# Fitting an antibody to a charged helical surface

How can an antibody grip a surface where acidic, basic and greasy side chains sit close together? A charge that suits one neighbor may repel the next, and burying a polar group costs it contact with water. Our target, a WXG100 family type VII secretion target from a Planctomycetota bacterium, poses this problem.

Target sequence: MQPGNIVAAAGRMQEAMEQLQIKWGATRDHWNDSMAERFEDQRIRPMLEQINTALPALSQMAQALQQALIQCGEPGERAGL

Starting antibody Fv: VH: QVQLVQSGGGLVKPGGSLRLSCAASGFTLSKYRMSWIRQAPGKGLEWVSDISGSGDTTEYADFVKGRLTISRDNVKNSMYLHMNSLRVEDTAVYYCARNGHKFDVWGQGTLVTVSA VL: EIVMTQSPGTLSLSPGETATLSCRASQMVIIVDVAWYQQRRGQAPRLLIYGASKRFTDTPDRFRGSGSGTDFILTISRLEPEDFAVYYCQYNMIYPLTFGQGTKLEIK

Computed backbone of the complex, before any changes:
């Protein structure tokens, strides 16, 4: 897997997370009872926490792969690490 | 009128225990997530713990792990912070607050002093 | 954990001036659940701004929140004497919940 493909995937994930937050915020403006709270705690927060953990890890993986490609003399895709 | 009234607190020796109370009036406590936030003398605000409206979910800051327990009694419209194995660094004003994605209602604060 | 870093630590201004308070989150991915609180000496904090830019009930128009990503700003126009207090930003979606260390706005 090329480092540039990892960076692009992280960008798409970040955009999806931002859209989720916007839509959920709009939903909570109109749905703000204990059922909405449970849905947030059980589905929304765990998903956001997983995405928030994954984004730095993907960035670190892309950086490590780019360094390995440079050290081995193999031309790597320029990912903007 | 919506308010949170706190009680409990006081002076305790290291290793001691206390229970802080937070009573809600003007709203039904069980419909809201509730939090404890503390402030050491001359320092900033520090989140301590959360409990969901139902009580099903609790969250704790790492520094309190295993020593402090949040609970609620929805019949009494009240929330509690059970504090055990207290340390000098736990000395602070403790606030209860209603958490609706923002802390929009705050109690008046109660001082806990841990000193030999 | 998301660390909220406020600057400056202390801001000395006169009434009538405009204060600009900064809050930076430690991660590039920030959910727009940033709130600002005012704490006057000897009082409990009170909510001013939520959702980064929405004024809470009874928050004067001179308080304005803005920002996105990792950088958030509270602007207080036409400072009144009662505005000289400590201000905290706070992130409220991903646990553990965190506050900035505070900015003290003091009279020059």
């Amino acid at each position: 897997m090329q480092p540039g493909n990892i960076v692009a995937a992280a960008g798409r994930m970040q955009e999806a997370m931002e859209q989720l937050q916007i839509k959920w915020g709009a939903t909570r403006d109109h749905w703000n009872d204990s059922m909405a709270e449970r849905f947030e705690d059980q589905r929304i927060r765990p998903m956001l926490e997983q995405i928030n953990t994954a984004l730095p890890a993907l960035s670190q993986m892309a950086q490590a792969l780019q360094q390995a490609l440079i050290q081995c003399g193999e031309p790597g895709e320029r990912a903007g690490l | 009128q919506v308010q949170l009234v706190q009680s409990g607190g006081g002076l305790v020796k290291p290793g001691g225990s206390l229970r802080l109370s937070c009573a809600a009036s003007g709203f039904t406590l069980s419909k809201y997530r509730m939090s404890w936030i503390r402030q050491a003398p001359g320092k900033g605000l520090e989140w301590v713990s959360d409990i969901s409206g139902s009580g099903d979910t609790t969250e704790y800051a790492d520094f309190v792990k295993g020593r402090l327990t949040i609970s609620r009694d929805n019949v009494k419209n009240s929330m509690y912070l059970h504090m055990n194995s207290l340390r000098v660094e736990d000395t602070a004003v403790y606030y209860c607050a209603r958490n609706g994605h923002k802390f929009d209602v705050w109690g008046q604060g109660t001082l806990v002093t841990v000193s030999a | 954990e998301i660390v909220m870093t406020q600057s400056p630590g202390t801001l000395s201004l006169s009434p009538g001036e405009t204060a600009t308070l900064s809050c930076r989150a430690s991660q590039m991915v920030i959910i727009v659940d940033v709130a600002w609180y005012q704490q006057r000496r000897g009082q409990a904090p009170r909510l001013l701004i939520y959702g980064a830019s929405k004024r809470f009930t009874d928050t004067p128009d001179r308080f304005r929140g803005s920002g996105s990503g990792t950088d958030f700003i509270l602007t207080i126009s036409r400072l009144e004497p009662e505005d000289f207090a400590v201000y905290y930003c706070q992130y409220n979606m991903i646990y553990p919940l965190t506050f900035g260390q505070g900015t003290k706005l003091e009279i020059k």

All structures here are computed, and every verdict on binding is a prediction drawn from a modeled interface, with nothing measured. Numbering is sequential along each chain. Antibody residues carry VH or VL, and unprefixed residues belong to the target. Each mutant is made from, and compared with, the best design so far, called the working design.

## CDR-H2 and its neighbors

Q: What follows from VH R to G at position 33, G to A at 53 and S to R at 54, with VL Y to R at 95?

A: Predicted affinity falls. Neither the start nor this mutant settles into a reliable pose, so contacts cannot explain the difference.

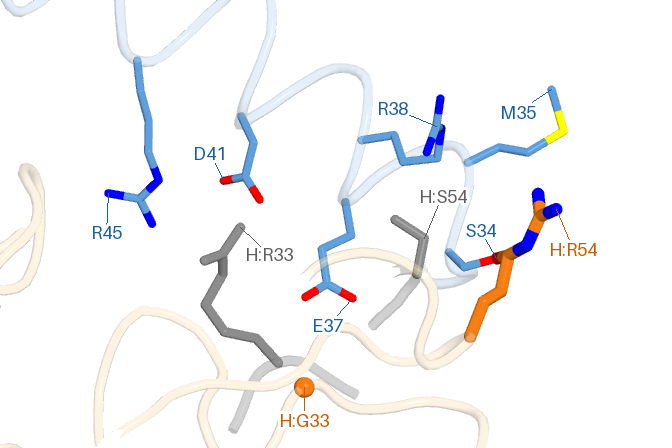
VH R to G at 33 and S to R at 54 near target E37, R38 and D41, with old side chains gray, new ones orange and target residues blue. Only one of the repeated predictions is pictured each time, with dashes for its possible hydrogen bonds; the discussion ignores those that don't recur across predictions.

Q: What does VH G to R at position 53 do alone?

A: Predicted affinity rises sharply, and this becomes the working design. A defined pose appears. VH R53 hydrogen-bonds to N32 and the backbone of N32 and D33, and lies against D33 and E37, while its own backbone bonds to E37. A long, positive hydrogen-bond donor plausibly suits this acidic loop and helix end, where glycine offers no side chain.

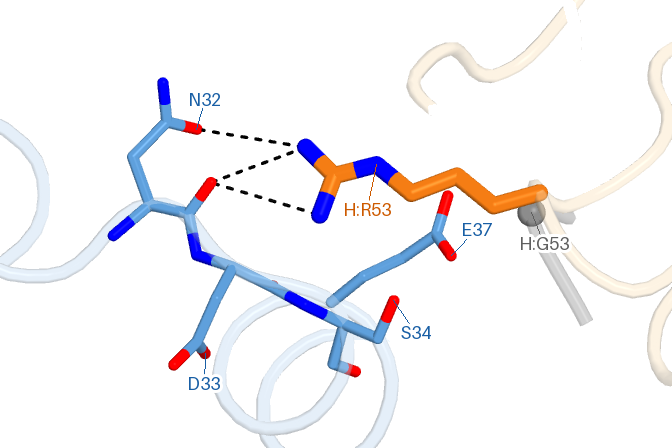
VH G to R at 53, with target N32, D33, S34 and E37.

Q: How about VH R to Y at position 33 and D to T at 56, with VL I to V at 94?

A: These are predicted to impair binding severely, and the pose becomes uncertain. In the working design, VH R33 forms salt bridges with E37 and D41, VH D56 pairs with R38, and VL I94 rests on L48, E49 and N52. Neutralizing both charges is a likely cause, though the shorter valine may contribute.

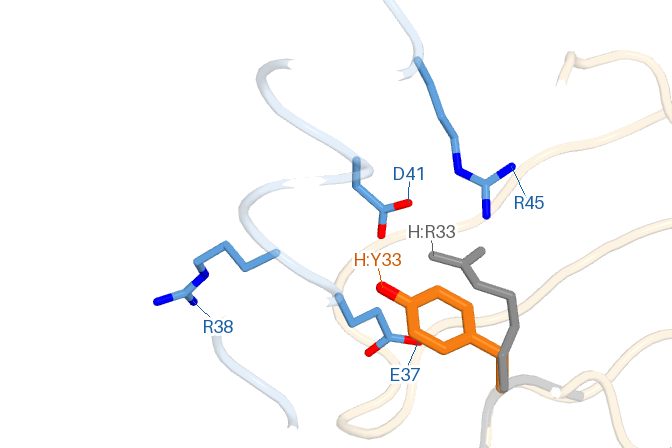
VH R to Y at 33, overlaid on the earlier pose, with target E37, R38, D41 and R45.

## CDR-L1 and the wider interface

Q: What comes of VL Q to G at position 27, I to E at 30 and I to T at 94?

A: The mutant scores below the working design in predicted binding. VL G27 loses glutamine's contact with N52, and VL T94 keeps L48 and E49 but also misses N52. VL E30 touches Q21 and I22, without the earlier backbone bond to Q21. Thinner packing around N52 may outweigh a new backbone bond from VL Y95 to E49.

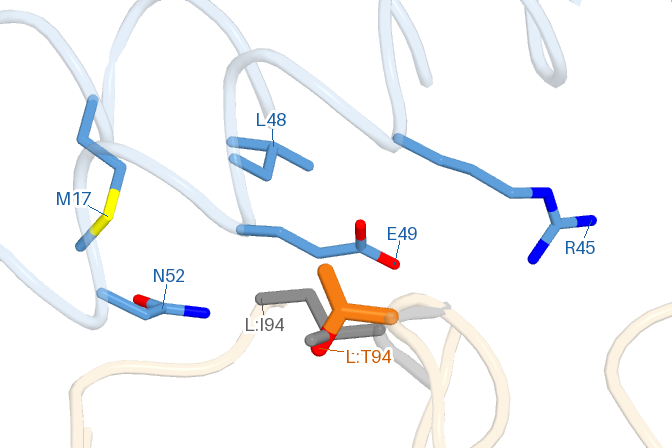
VL I to T at 94, with target L48, E49 and N52.

Q: Suppose we make VH R to Q at position 53, with VL I to A at 30, N to Y at 92 and I to Y at 94?

A: Predicted affinity falls steeply, leaving no dependable pose. The arginine that holds the N32 loop is gone, as is an isoleucine against Q21. Two bulky rings also replace residues near R45 and L48 and might crowd that helix. These effects cannot be separated.

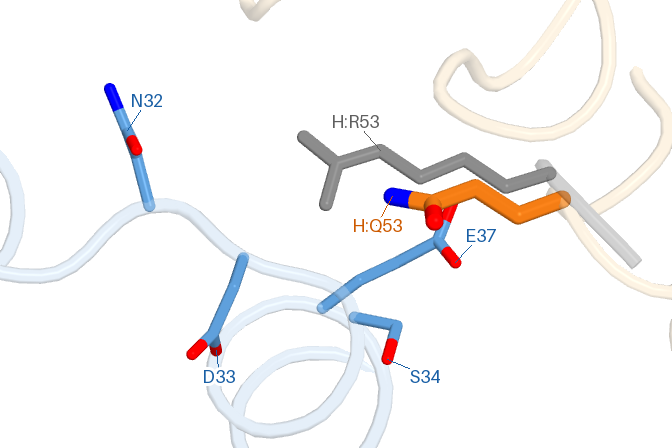
VH R to Q at 53, with target N32, D33, S34 and E37.

Q: What happens with VH S to E at position 54 and G to N at 100, plus VL I to S at 30?

A: The trio is predicted to improve binding and is carried forward. Both VH positions previously lack steady contacts. Now VH E54 forms a salt bridge with R38, and VH N100 hydrogen-bonds to N32. VL S30 still touches Q21 but gives up the backbone bond. VH R53 gains a salt bridge with E37, while VH H101 loses its bond to R28. Better charge pairing is a reasonable explanation, although no mutation is tested alone.

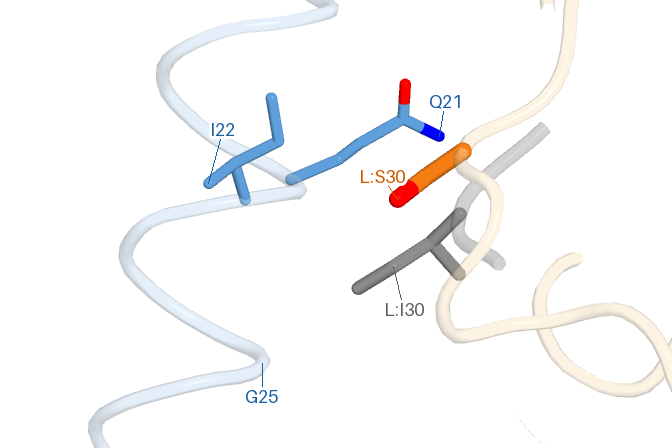
VL I to S at 30, with target Q21, I22 and G25.

## CDR-L3 and the helix around R45

Q: What is the effect of VL D to E at position 33, M to G at 93 and Y to E at 95?

A: Predicted affinity drops heavily, and no convincing pose remains. In the working design, VL D33 pairs with R28, VL M93 lies across E40, R45 and L48, and VL Y95 leans on R45. Removing the methionine and the ring probably strips away packing that an acid near R45 cannot replace.

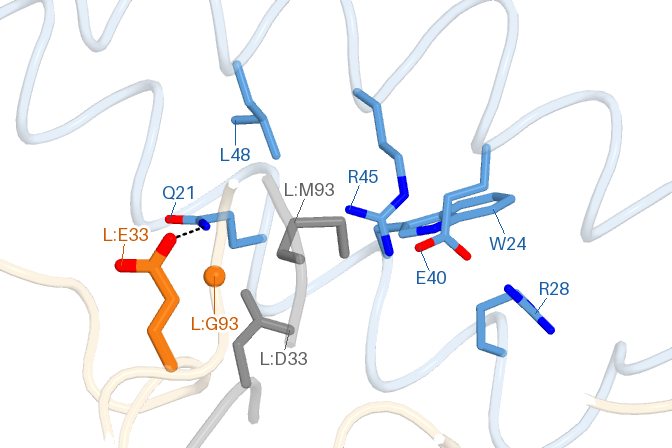
VL M to G at 93 and D to E at 33, with target R28, E40, R45 and L48.

Q: And VL M to Y at position 93 by itself?

A: It is predicted to impair binding. Tyrosine keeps methionine's contacts and adds a hydrogen bond to E40. Farther away, VH N100 loses its bond to N32 and VH R53 its bond to that residue's backbone, although bonds to D33 and R28 return. A local gain may be offset elsewhere, but the contacts do not settle why.

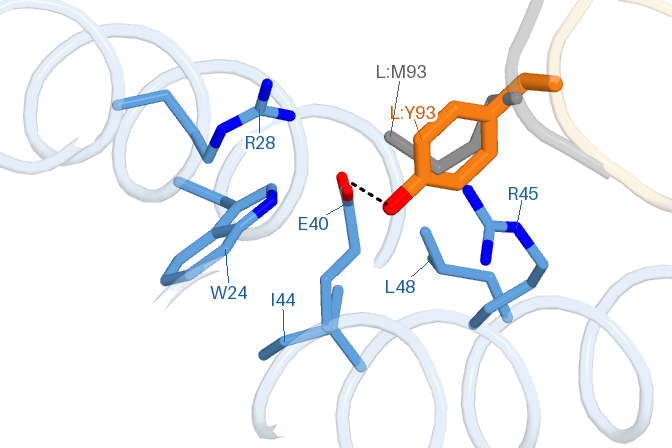
VL M to Y at 93, with target E40, R45 and L48.

Q: What about VH R to E at position 33 and R to D at 53, with VL N to A at 92 and I to L at 94?

A: Predicted binding scores far below the working design, with no trustworthy pose. Both arginines normally pair with E37, and VH R33 also with D41, so acids in their place would likely be repelled. VL N92 only grazes R45, and leucine resembles the isoleucine it replaces, making the charge reversals the stronger suspects.

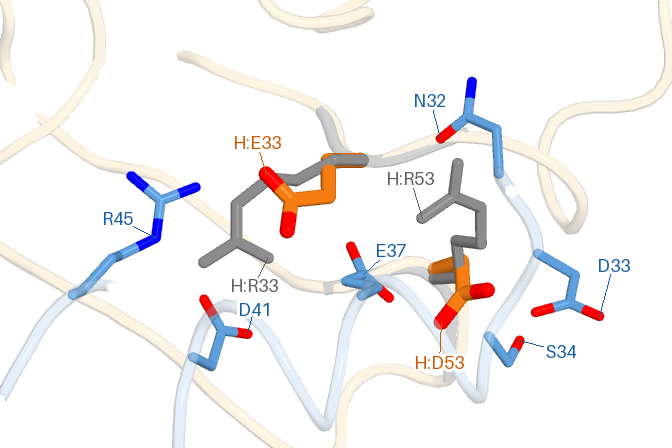
VH R to D at 53 and R to E at 33, overlaid on the earlier pose, with target D33, E37 and D41.

Q: How do VH S to G at position 52, R to Q at 53 and T to S at 57 fare alongside VL M to F at 93?

A: Predicted affinity falls. VH Q53 still bonds to the target's backbone, at N32 and S34, but cannot form a salt bridge with E37. VH G52 loses a glancing contact with D41, VH S57 gains a hydrogen bond there, and VL F93 preserves methionine's contacts. The bridge from VL D33 to R28 also disappears, so weaker charge pairing may be responsible.

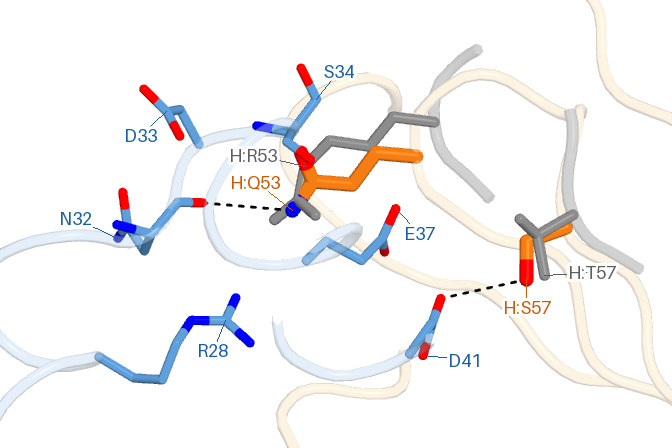
VH R to Q at 53 and T to S at 57, with target N32, S34, E37 and D41.

Q: What does VL I to L at position 94 do alone?

A: Predicted affinity holds about level, so the working design stays. Leucine covers L48, E49 and N52 as isoleucine does, and picks up R45 as VL M93 loses its packing there. Either hydrophobic shape seems to fit.

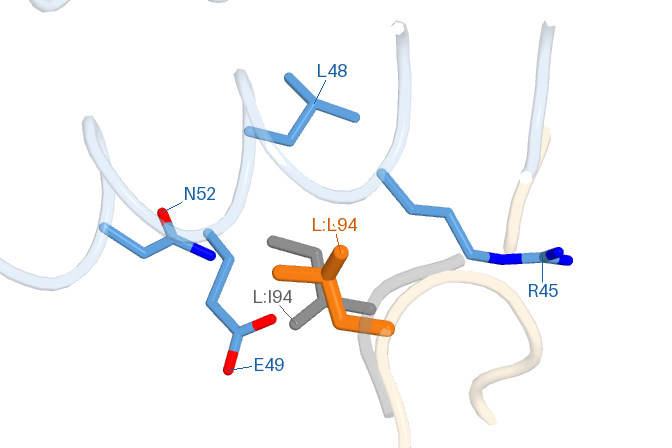
VL I to L at 94, with target R45, L48, E49 and N52.

Q: What if VH T to I at position 58 joins VL D to N at 33, M to Y at 93 and I to L at 94?

A: Predicted affinity rises, giving a new working design with all four mutations. VL N33 trades the salt bridge with R28 for a hydrogen bond to Q21. VL Y93 bonds to E40, VL L94 keeps the existing packing, and VH I58 has no steady contact. VH T57 gains a bond to D41 and VL S30 one to E18, while VH N100 loses N32. Neither CDR-L3 mutation helps alone, so the gain may come from the other two or from the combination.

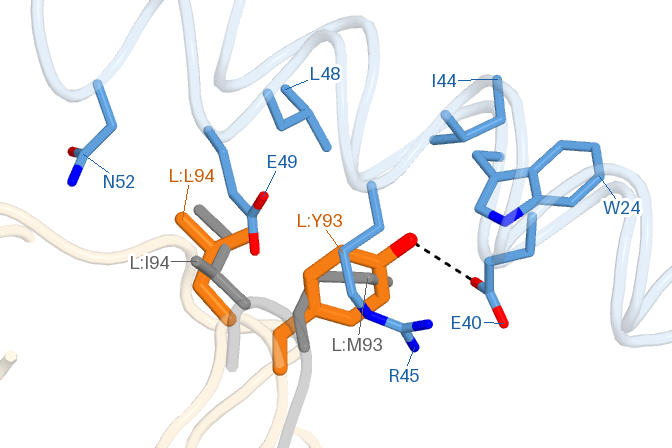
VL M to Y at 93 and I to L at 94, with target E40, R45, L48 and N52.

## The VH and VL flanks

Q: What results from VH R to Q at position 33, E to R at 54 and D to F at 56, with VL V to I at 32?

A: The set is predicted to impair binding greatly, and the pose is no longer well defined. It removes the VH side chains that bridge to D41 and R38, along with one partner of E37. VH R54 would also face a like charge in R38. These changes seem more disruptive than enlarging the valine against Q21 and I22.

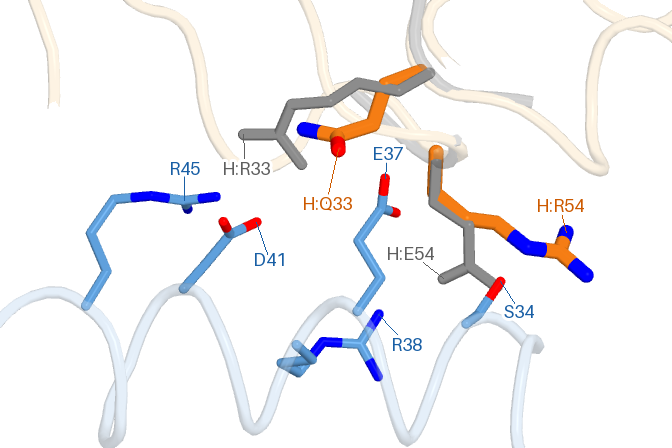
VH E to R at 54 and R to Q at 33, overlaid on the earlier pose, with target E37, R38 and D41.

Q: Where do VH T to N at position 28 and VL Y to M at 93 and L to Q at 94 lead?

A: Predicted binding scores below the working design. VH position 28 has no steady contact either way. VL M93 lacks tyrosine's bond to E40. VL Q94 hydrogen-bonds to N52 and the L48 backbone but stops packing against E49 and N52. Polar bonds may be a poor exchange for hydrophobic cover here, though the mutations are not separated.

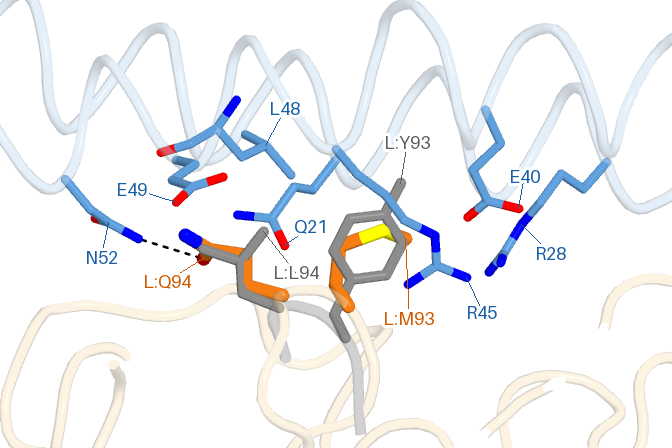
VL Y to M at 93 and L to Q at 94, with target E40, L48, E49 and N52.

Q: What does VL V to I at position 32 do alone?

A: Predicted affinity is essentially unchanged, and the mutation is not kept. Isoleucine touches Q21 but loses I22, while VH R53 regains a bond to the D33 backbone. The extra carbon appears tolerated without adding anything.

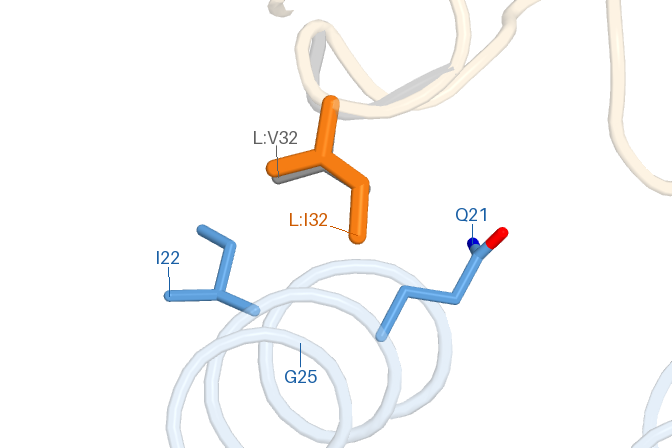
VL V to I at 32, with target Q21, I22 and G25.

## What this target wants

The best design carries VH R53, E54, I58 and N100 with VL S30, N33, Y93 and L94. Its predicted binding is far above that of the start, with moderate confidence in the modeled interface.

Final sequences: VH: QVQLVQSGGGLVKPGGSLRLSCAASGFTLSKYRMSWIRQAPGKGLEWVSDISREGDTIEYADFVKGRLTISRDNVKNSMYLHMNSLRVEDTAVYYCARNNHKFDVWGQGTLVTVSA VL: EIVMTQSPGTLSLSPGETATLSCRASQMVSIVNVAWYQQRRGQAPRLLIYGASKRFTDTPDRFRGSGSGTDFILTISRLEPEDFAVYYCQYNYLYPLTFGQGTKLEIK

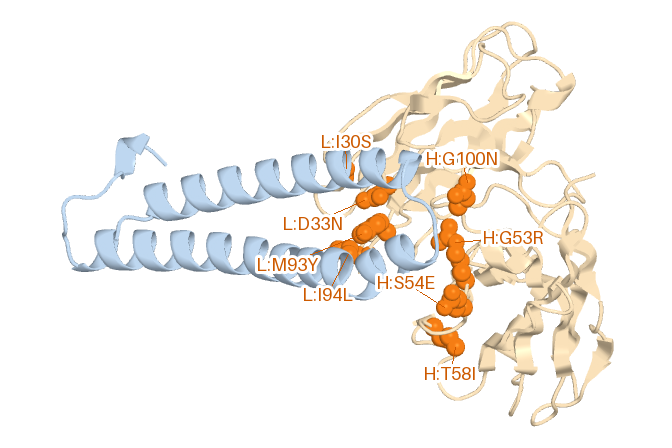
The final complex, with the target pale blue, the antibody pale orange and side chains that differ from the start as orange spheres.

The predictions favor matched charges on VH. Arginine at VH 53, reaching N32, D33 and E37, is the only mutation that helps on its own. VH R33 pairs with E37 and D41, acids at VH 54 and 56 meet R38, and VH T57 offers D41 a hydroxyl.

On VL, they favor a large side chain at 93 across E40, R45 and L48, with the choice of methionine or tyrosine depending on context. Isoleucine or leucine suits VL 94, and VL Y95 rests on R45. Polar VL Q27, S30 and N33 bond to N52, E18 and Q21, respectively.

The predictions argue against neutralizing or reversing the VH charges, putting glycine at VL 93, or making VL 94 polar, although these warnings all come from combined mutations. They also caution that an added hydrogen bond need not improve the interface as a whole.